Client: The target is an acyl carrier protein from an uncultured Campylobacter species: MKVKVEDILELIKETGVLVDVNTLKSDKILSDQGIDSLDIANIFLNIQEKYDVVIPIEKTQELNSIDKILDYIN

The starting antibody Fv, numbered sequentially along each chain, is: VH: QVQLVQSGAEVKKPGSSVKVSCKASGYSLNNLVIHWVRQAPGQGLEWMGVILPAFDATDYNQRFKGRVTITADESTSTAYMELSSLRSEDTAVYYCARLEFLLSYIDYWGQGTLVTVSS VL: DIVMTQTPLSLSVTPGQPASISCRSSRSFSSFLDLRRLHWYLQKPGQSPQLLIYKLSNRFIGVPDRFSGSGSGTDFTLKISRVEAEDVGVYYCSQSLHFPITFGQGTKLEIK

Predicted complex (target, then binder):
């Protein structure tokens, strides 16, 4: 089952970020869109738990957009 | 197994500052999340803040109103918590505690550092 | 801030009898991910706190199977099926759903 952009947007919303998730672009860097470093860490935690995947710390800087996250987990 | 070793007990006067150290033996700080929690005598646990060195990020309990600064020195695998403008109610045992990367729960705690604030 | 409220605050139990500690949250834990943000810690006399139950119901390594955690919504429970002398201490529930991380007031368990 492939994870879609909308699934990640819902997960980001569930994480409780301040940004309106409807404004997020899937191909843009998350931190450039007002998601701070602590929120990004929580997003990775939630991805690991929801999709039962491991995201090594060295990958977290590379996986800096929704599209890149989707490429890694699909 | 990672061990967290904290600096020794301190006695401080009101209005001064204290800096407690927490050495994480056996791991790079970039692989850890370090929390600071305090416990006043006979009281419960109070979260003070967190540092994520890999994300160059900190967050603090607003109850302390900027009196807390948490830092990390990767070269010595040591985290620090500094509490300024000390008051008698800051008398407590201060714990560092860690989680391997990503924020969820706290799995290991340091031995605690008693800070006594008295005139 | 999310307030965690424990009941009872003190519990005196005959060895071999069950014990139950309640933790109520001021915010509902409504999703699967929310429920993984509830944890229990034990502070034995003279010691640092230690992790007991994480992510609602998972026992930390070395924790006997007589300990169990459960709950949903705002209501959570730690149960000890048969209390032993080594179980004395103060039990704290904790949430990591939102910063600041908060703890319940603690429940002191004693053997009578």

Consultant: All the structures and binding changes here are computed predictions, not observations.

Client: How does predicted affinity change with leucine in place of heavy-chain Phe55 and methionine in place of light-chain Arg37?

Consultant: It falls. In CDR-H2, leucine keeps target Ser37 and Ala41 but misses Ile40 and Thr60, which the ring reached. In CDR-L1, methionine cannot make arginine's hydrogen bond to target Asn46. Either loss could be responsible.

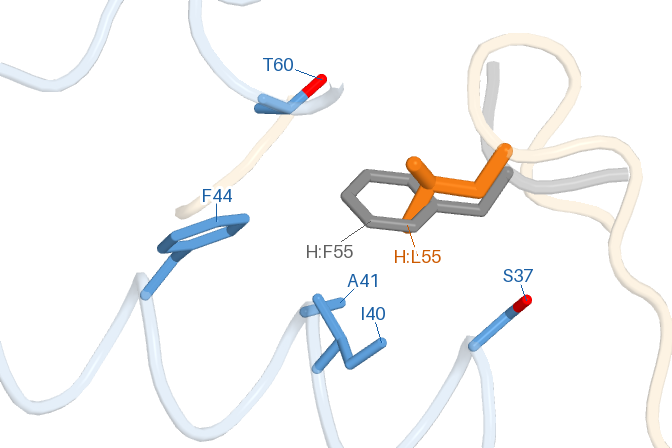
Leucine in place of heavy-chain Phe55 near target Ser37 and Ala41, with old side chains gray, new ones orange and target residues blue. Each close-up shows one of several predicted models, with close polar atoms joined by dashes; the text goes by what most predictions agree on, which may be fewer bonds.

Client: Are phenylalanine in place of heavy-chain Leu102 and arginine in place of heavy-chain Leu103 beneficial?

Consultant: No, they are predicted to be inconsequential, so neither stays. The CDR-H3 phenylalanine trades target Leu45 for Ile55 and Thr60, perhaps an even exchange. Position 103 only grazes Leu45 either way.

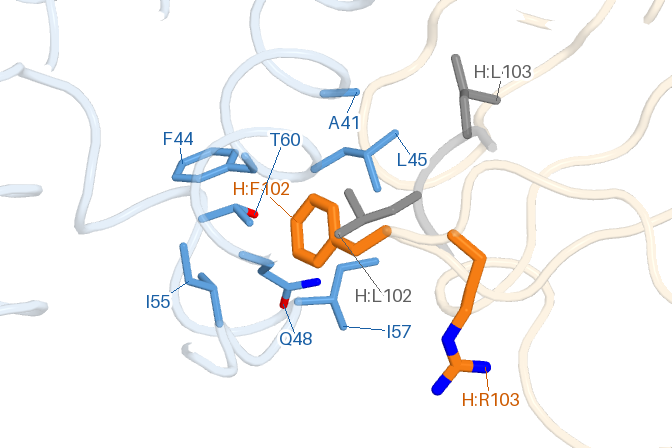
Phenylalanine and arginine in place of heavy-chain Leu102 and Leu103, near target Phe44 and Leu45.

Client: Up, down or flat: valine in place of heavy-chain Leu103 and arginine in place of light-chain His98?

Consultant: Predicted binding is up, making this the running best. Histidine had no stable contact, whereas arginine reaches from CDR-L3 to hydrogen-bond with target Glu14's backbone. Valine still only brushes target Leu45, and heavy-chain Phe55 gains target Phe44. Arginine is the likelier contributor, though it is not isolated.

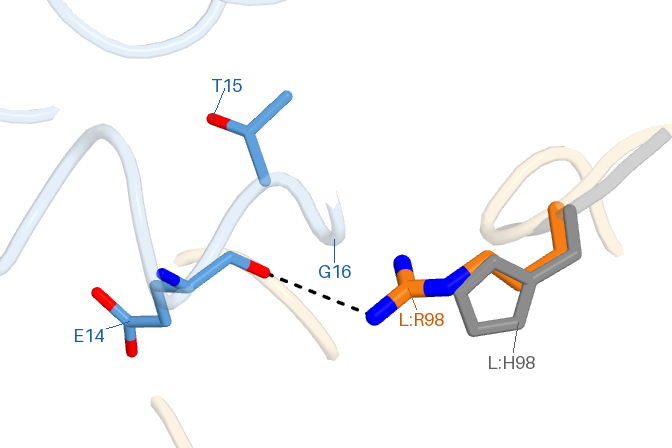
Arginine in place of light-chain His98, near target Glu14, Thr15 and Gly16.

Client: Describe the effect of threonine in place of heavy-chain Ser28, isoleucine in place of heavy-chain Ala54, lysine in place of light-chain Asn58 and histidine in place of light-chain Arg98.

Consultant: Predicted affinity falls. Isoleucine adds a backbone hydrogen bond to target Gln61, but the Glu14 bond goes, and heavy-chain Phe55 slips off target Ile40, Ala41 and Phe44. The threonine and lysine make no lasting contact.

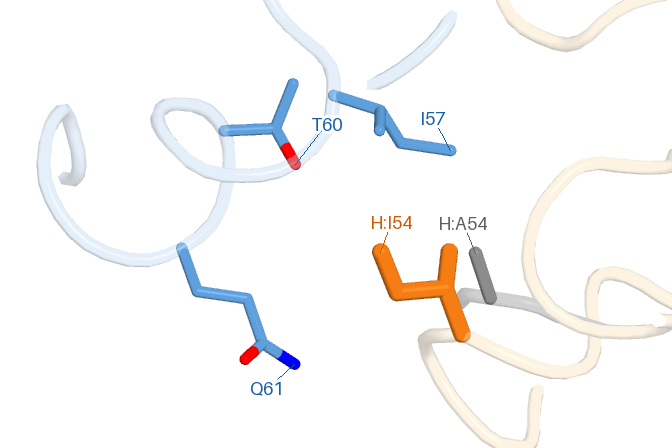
Isoleucine in place of heavy-chain Ala54, near target Ile57 and Gln61.

Client: Does it help to put leucine in place of heavy-chain Phe55, glycine in place of heavy-chain Ala57, proline in place of heavy-chain Ser104 and tyrosine in place of light-chain Ile101?

Consultant: Yes, predicted binding improves, and this becomes the running best. Leucine packs less widely, but its backbone now hydrogen-bonds to target Ser37, possibly because glycine lets the loop settle closer. Proline keeps serine's contact with target Leu45, and tyrosine makes none. The same leucine was in a losing pair earlier, so context seems to matter.

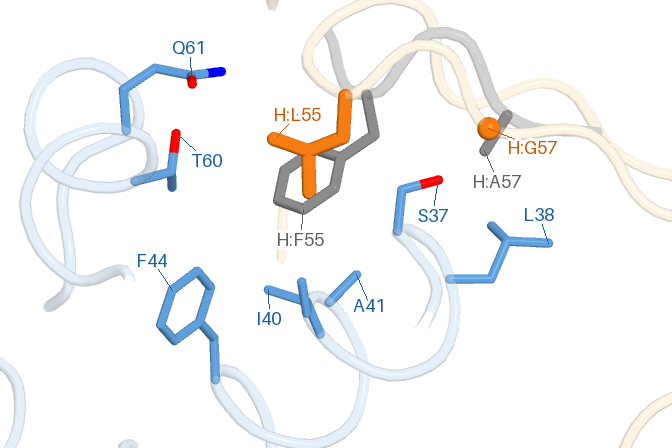
Leucine and glycine in place of heavy-chain Phe55 and Ala57, near target Ser37 and Leu38.

Client: Which way does binding go with glutamate in place of heavy-chain Asn31, leucine in place of heavy-chain Ala54, glutamine in place of heavy-chain Leu99 and serine in place of light-chain Arg36?

Consultant: Up, in the prediction, and all are carried into the running best. Glutamate now joins position 54 against target Ile57, where leucine offers more hydrophobic surface than alanine. Glutamine skims target Leu45. Serine hydrogen-bonds to target Glu49 while light-chain Arg37 takes over the salt bridge. No single mutation can be credited.

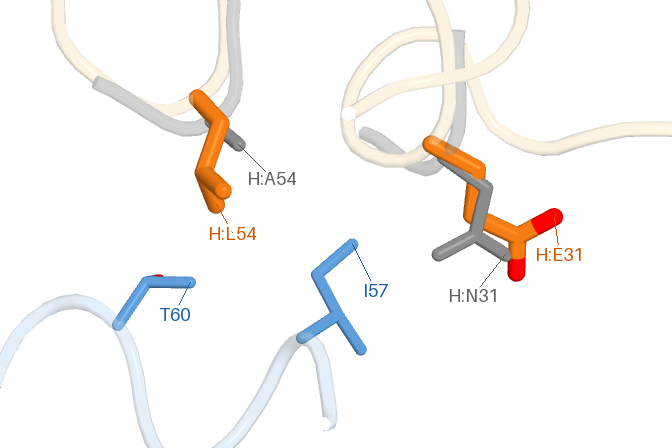
Glutamate and leucine in place of heavy-chain Asn31 and Ala54, near target Ile57.

Client: What follows from asparagine in place of heavy-chain Leu55, isoleucine in place of heavy-chain Thr58, tyrosine in place of heavy-chain Leu102 and threonine in place of light-chain Arg98?

Consultant: Predicted affinity falls sharply. Asparagine and tyrosine add hydrogen bonds to the backbones of target Ser37 and Ile55, and isoleucine stays peripheral. But the bonds to target Gln48 and Glu14 vanish, and heavy-chain Leu54 leaves target Ile57. The gains apparently cannot compensate.

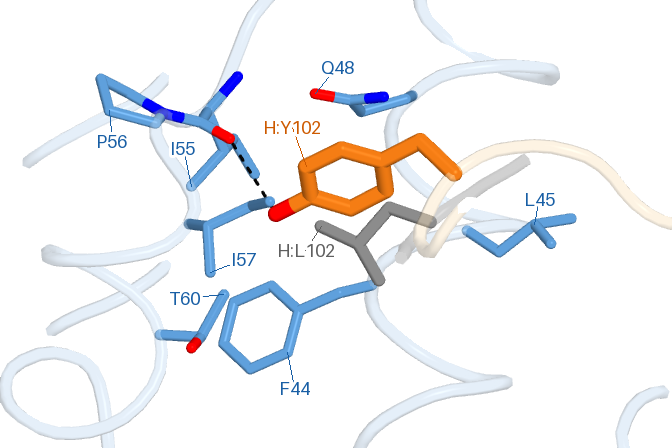
Tyrosine in place of heavy-chain Leu102, near target Phe44, Gln48 and Ile55.

Client: Are glycine in place of heavy-chain Asp56 and serine in place of heavy-chain Gly57 an improvement?

Consultant: No, they are predicted to be detrimental. Position 56 loses only a glancing contact. Serine bonds to target Ser37, but the backbone bonds from heavy-chain 55 and 57 disappear, suggesting that this loop's shape matters.

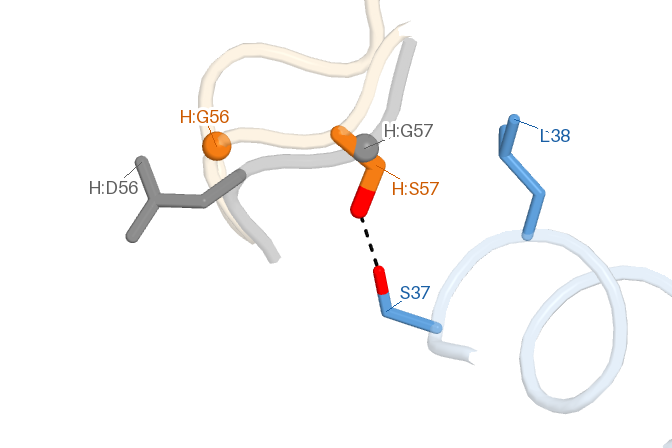
Glycine and serine in place of heavy-chain Asp56 and Gly57, near target Ser37 and Leu38.

Client: Up, down or flat for lysine in place of heavy-chain Asn30 and tryptophan in place of light-chain Arg37?

Consultant: Far down, as modelled. Position 30 remains marginal. Tryptophan lies against target Leu45, Asn46 and Glu49, but gives up the Asn46 hydrogen bond and Glu49 salt bridge. Bulk seems a poor substitute for charge here.

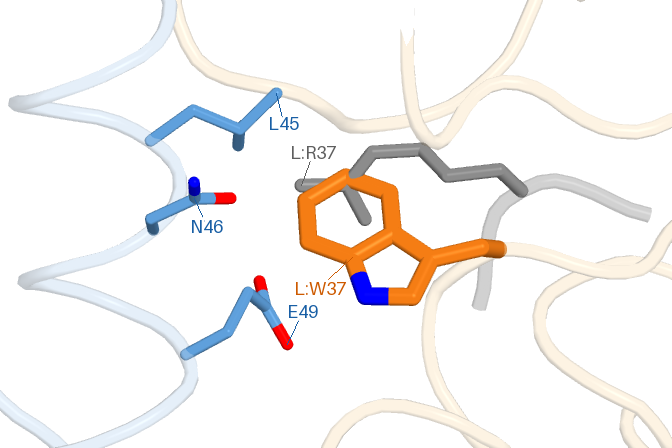
Tryptophan in place of light-chain Arg37, near target Asn46 and Glu49.

Client: How does affinity respond to valine in place of heavy-chain Leu55 and isoleucine in place of heavy-chain Asp59?

Consultant: It is predicted to fall. Isoleucine gains packing on target Leu38, but the shorter, branched valine scarcely reaches target Ser37, and the backbone bond there is lost.

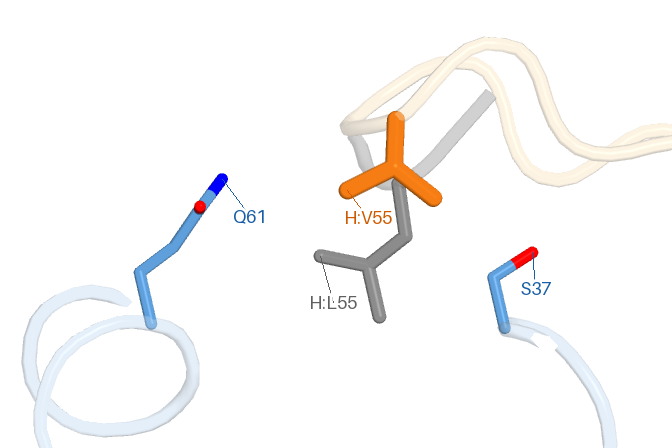
Valine in place of heavy-chain Leu55, near target Ser37 and Gln61.

Client: Do glutamine in place of light-chain Leu33 and histidine in place of light-chain Arg98 help?

Consultant: No, predicted binding weakens. Glutamine gives up leucine's packing against target Asn46 and Glu49, and histidine, shorter than arginine, drops the Glu14 bond.

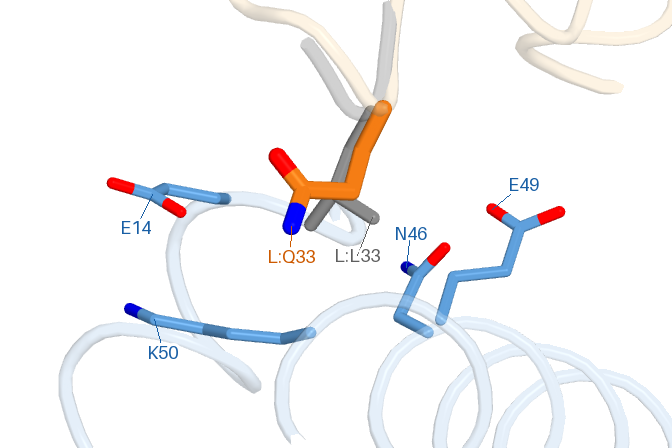
Glutamine in place of light-chain Leu33, near target Asn46 and Glu49.

Client: Which direction for serine in place of heavy-chain Gly57, asparagine in place of light-chain Phe60, histidine in place of light-chain Arg98 and threonine in place of light-chain Phe99?

Consultant: Steeply down, by prediction. The backbone bonds to target Ser37 and Glu14 go, and little threonine hardly reaches target Leu38, which the ring had covered. Position 60 makes no stable contact either way.

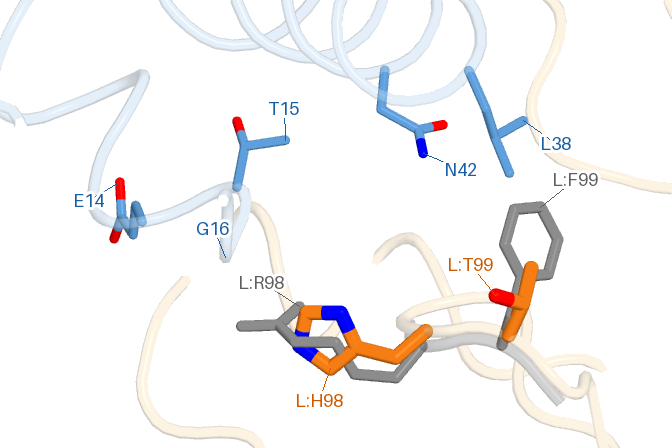
Histidine and threonine in place of light-chain Arg98 and Phe99, near target Glu14 and Leu38.

Client: Describe the change with phenylalanine in place of heavy-chain Leu55, serine in place of heavy-chain Gly57, lysine in place of light-chain Asn58 and histidine in place of light-chain Arg98.

Consultant: Predicted affinity drops greatly. Phenylalanine regains target Ala41, serine meets target Leu38, and lysine stays clear. Again, though, the Ser37 and Glu14 hydrogen bonds are missing, which probably outweighs the added packing.

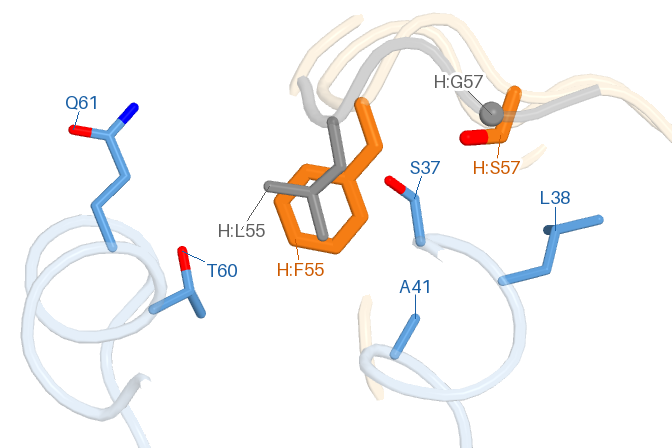
Phenylalanine and serine in place of heavy-chain Leu55 and Gly57, near target Ser37, Leu38 and Ala41.

Client: Is there benefit in phenylalanine in place of heavy-chain Leu52, serine in place of heavy-chain Thr58, isoleucine in place of heavy-chain Val103 and arginine in place of light-chain Lys55?

Consultant: No, the prediction is much worse. Phenylalanine keeps target Leu38 and adds Ala41, arginine preserves the Glu49 salt bridge, and the others remain marginal. Heavy-chain Leu55 loses its Ser37 bond, but the contacts do not fully explain so large a drop.

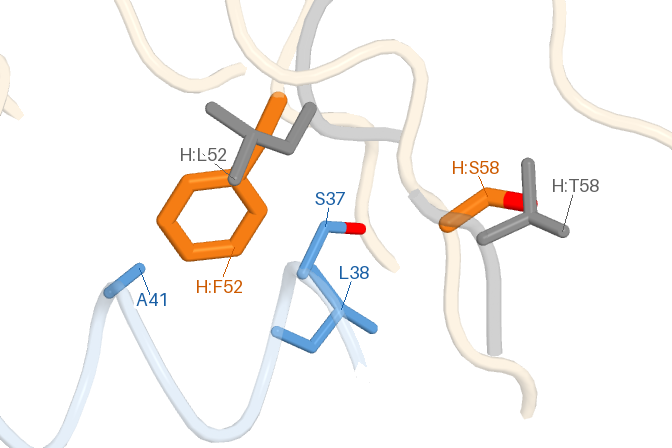
Phenylalanine and serine in place of heavy-chain Leu52 and Thr58, near target Leu38 and Ala41.

Client: Up, down or flat with tryptophan in place of heavy-chain Thr58, tyrosine in place of heavy-chain Pro104, histidine in place of light-chain Lys55 and valine in place of light-chain Arg98?

Consultant: Predicted binding is far down. Tyrosine adds hydrogen bonds to target Leu45 and Glu49, while tryptophan only brushes Leu38. However, the mostly uncharged histidine loses lysine's Glu49 salt bridge, and valine cannot bond to Glu14.

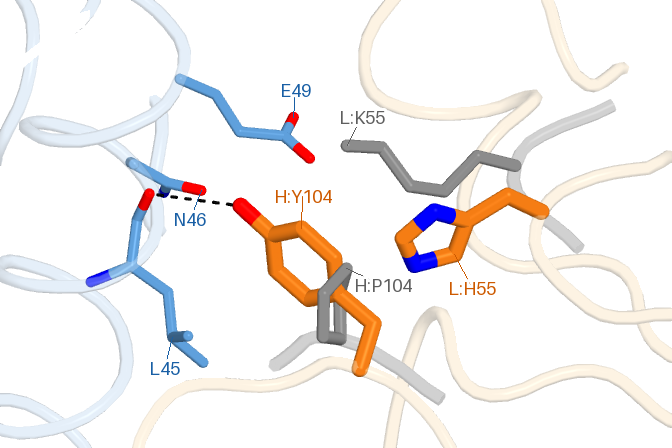
Tyrosine in place of heavy-chain Pro104 and histidine in place of light-chain Lys55, near target Leu45 and Glu49.

Client: What results from phenylalanine in place of heavy-chain Leu54, glutamate in place of light-chain Arg37, histidine in place of light-chain Arg98 and tryptophan in place of light-chain Phe99?

Consultant: Predicted affinity falls. Phenylalanine adds target Gln61, tryptophan bonds to target Leu38's backbone, and histidine bonds to Thr15's instead of Glu14's. But glutamate puts a negative charge beside target Glu49, probably repelling it, and light-chain Leu33 and Ser36 lose hold of that residue.

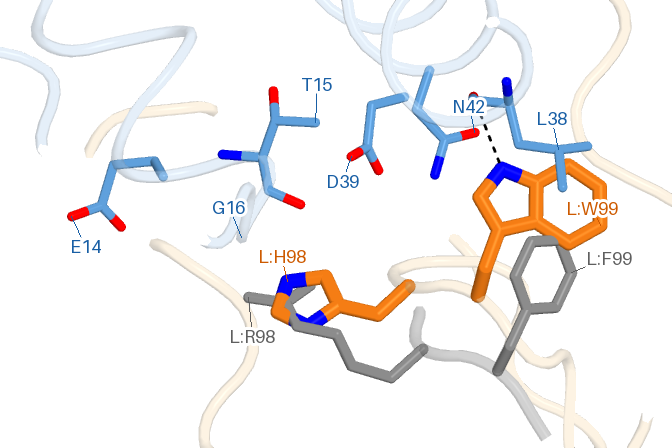
Histidine and tryptophan in place of light-chain Arg98 and Phe99, near target Thr15, Leu38 and Asn42.

Client: Is anything gained from isoleucine in place of heavy-chain Gly57, serine in place of heavy-chain Phe101, lysine in place of light-chain Phe32 and histidine in place of light-chain Ser36?

Consultant: No, they are predicted to be very detrimental. Serine loses the ring's contact with target Thr60. Isoleucine may crowd CDR-H2, since the Ser37 backbone bonds go and heavy-chain Leu52 leaves target Leu38. Histidine keeps the Glu49 bond, and lysine finds no partner.

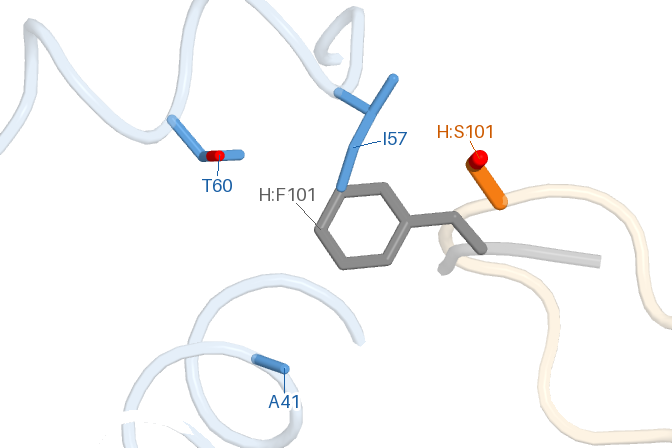
Serine in place of heavy-chain Phe101, near target Ile57 and Thr60.

Client: Which way for asparagine in place of light-chain Phe32 and tyrosine in place of light-chain Leu33?

Consultant: Predicted binding is flat, so the running best stands. Position 32 remains peripheral. Tyrosine adds a hydrogen bond to target Glu14 and packing on Lys50, but light-chain Ser36 and Arg37 lose their polar links to Glu49, plausibly cancelling the gain.

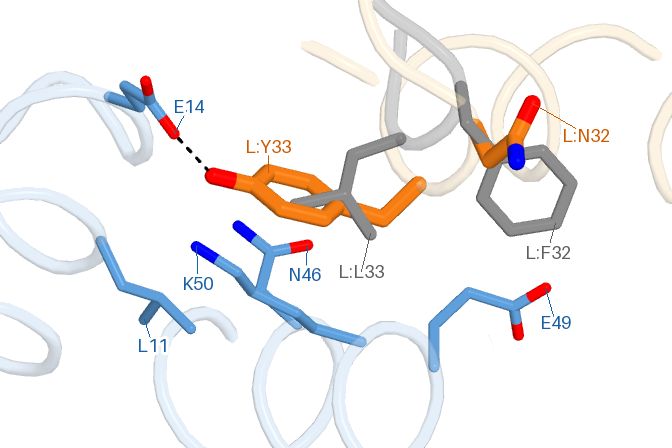
Asparagine and tyrosine in place of light-chain Phe32 and Leu33, near target Glu14, Glu49 and Lys50.

Client: Which design is best overall?

Consultant: The one from round six, which combines the mutations of rounds three, five and six. It has a confidently modelled interface and is predicted to bind far better than the start: VH: QVQLVQSGAEVKKPGSSVKVSCKASGYSLNELVIHWVRQAPGQGLEWMGVILPLLDGTDYNQRFKGRVTITADESTSTAYMELSSLRSEDTAVYYCARQEFLVPYIDYWGQGTLVTVSS VL: DIVMTQTPLSLSVTPGQPASISCRSSRSFSSFLDLSRLHWYLQKPGQSPQLLIYKLSNRFIGVPDRFSGSGSGTDFTLKISRVEAEDVGVYYCSQSLRFPYTFGQGTKLEIK

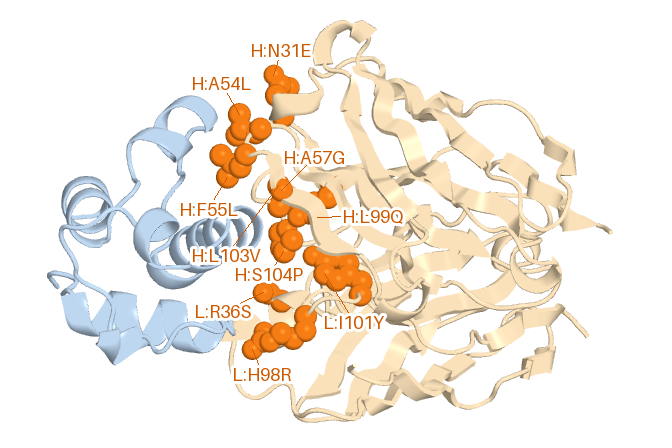
The final complex, with the target pale blue, the binder pale orange and side chains that differ from the start as orange spheres.

Client: What does this target want from a binder?

Consultant: The predictions favor hydrophobic packing flanked by polar anchors. Heavy-chain Leu52 and light-chain Phe99 cover target Leu38, heavy-chain Leu54 and Phe101 cover Ile57, and heavy-chain Leu102 and Pro104 rest on Phe44 and Leu45. Heavy-chain Leu55 and Gly57 hold target Ser37 through their backbones.

On the light chain, they favor positive side chains at 37 and 55 for target Glu49, supported by Leu33 and a hydrogen-bond donor at 36, and arginine at 98 for target Glu14's backbone.

They disfavor negative charge beside Glu49, replacing heavy-chain Gly57 or light-chain Arg98, and trading hydrogen bonds or salt bridges for bulk. Since every round changes several residues together, these preferences remain inferences.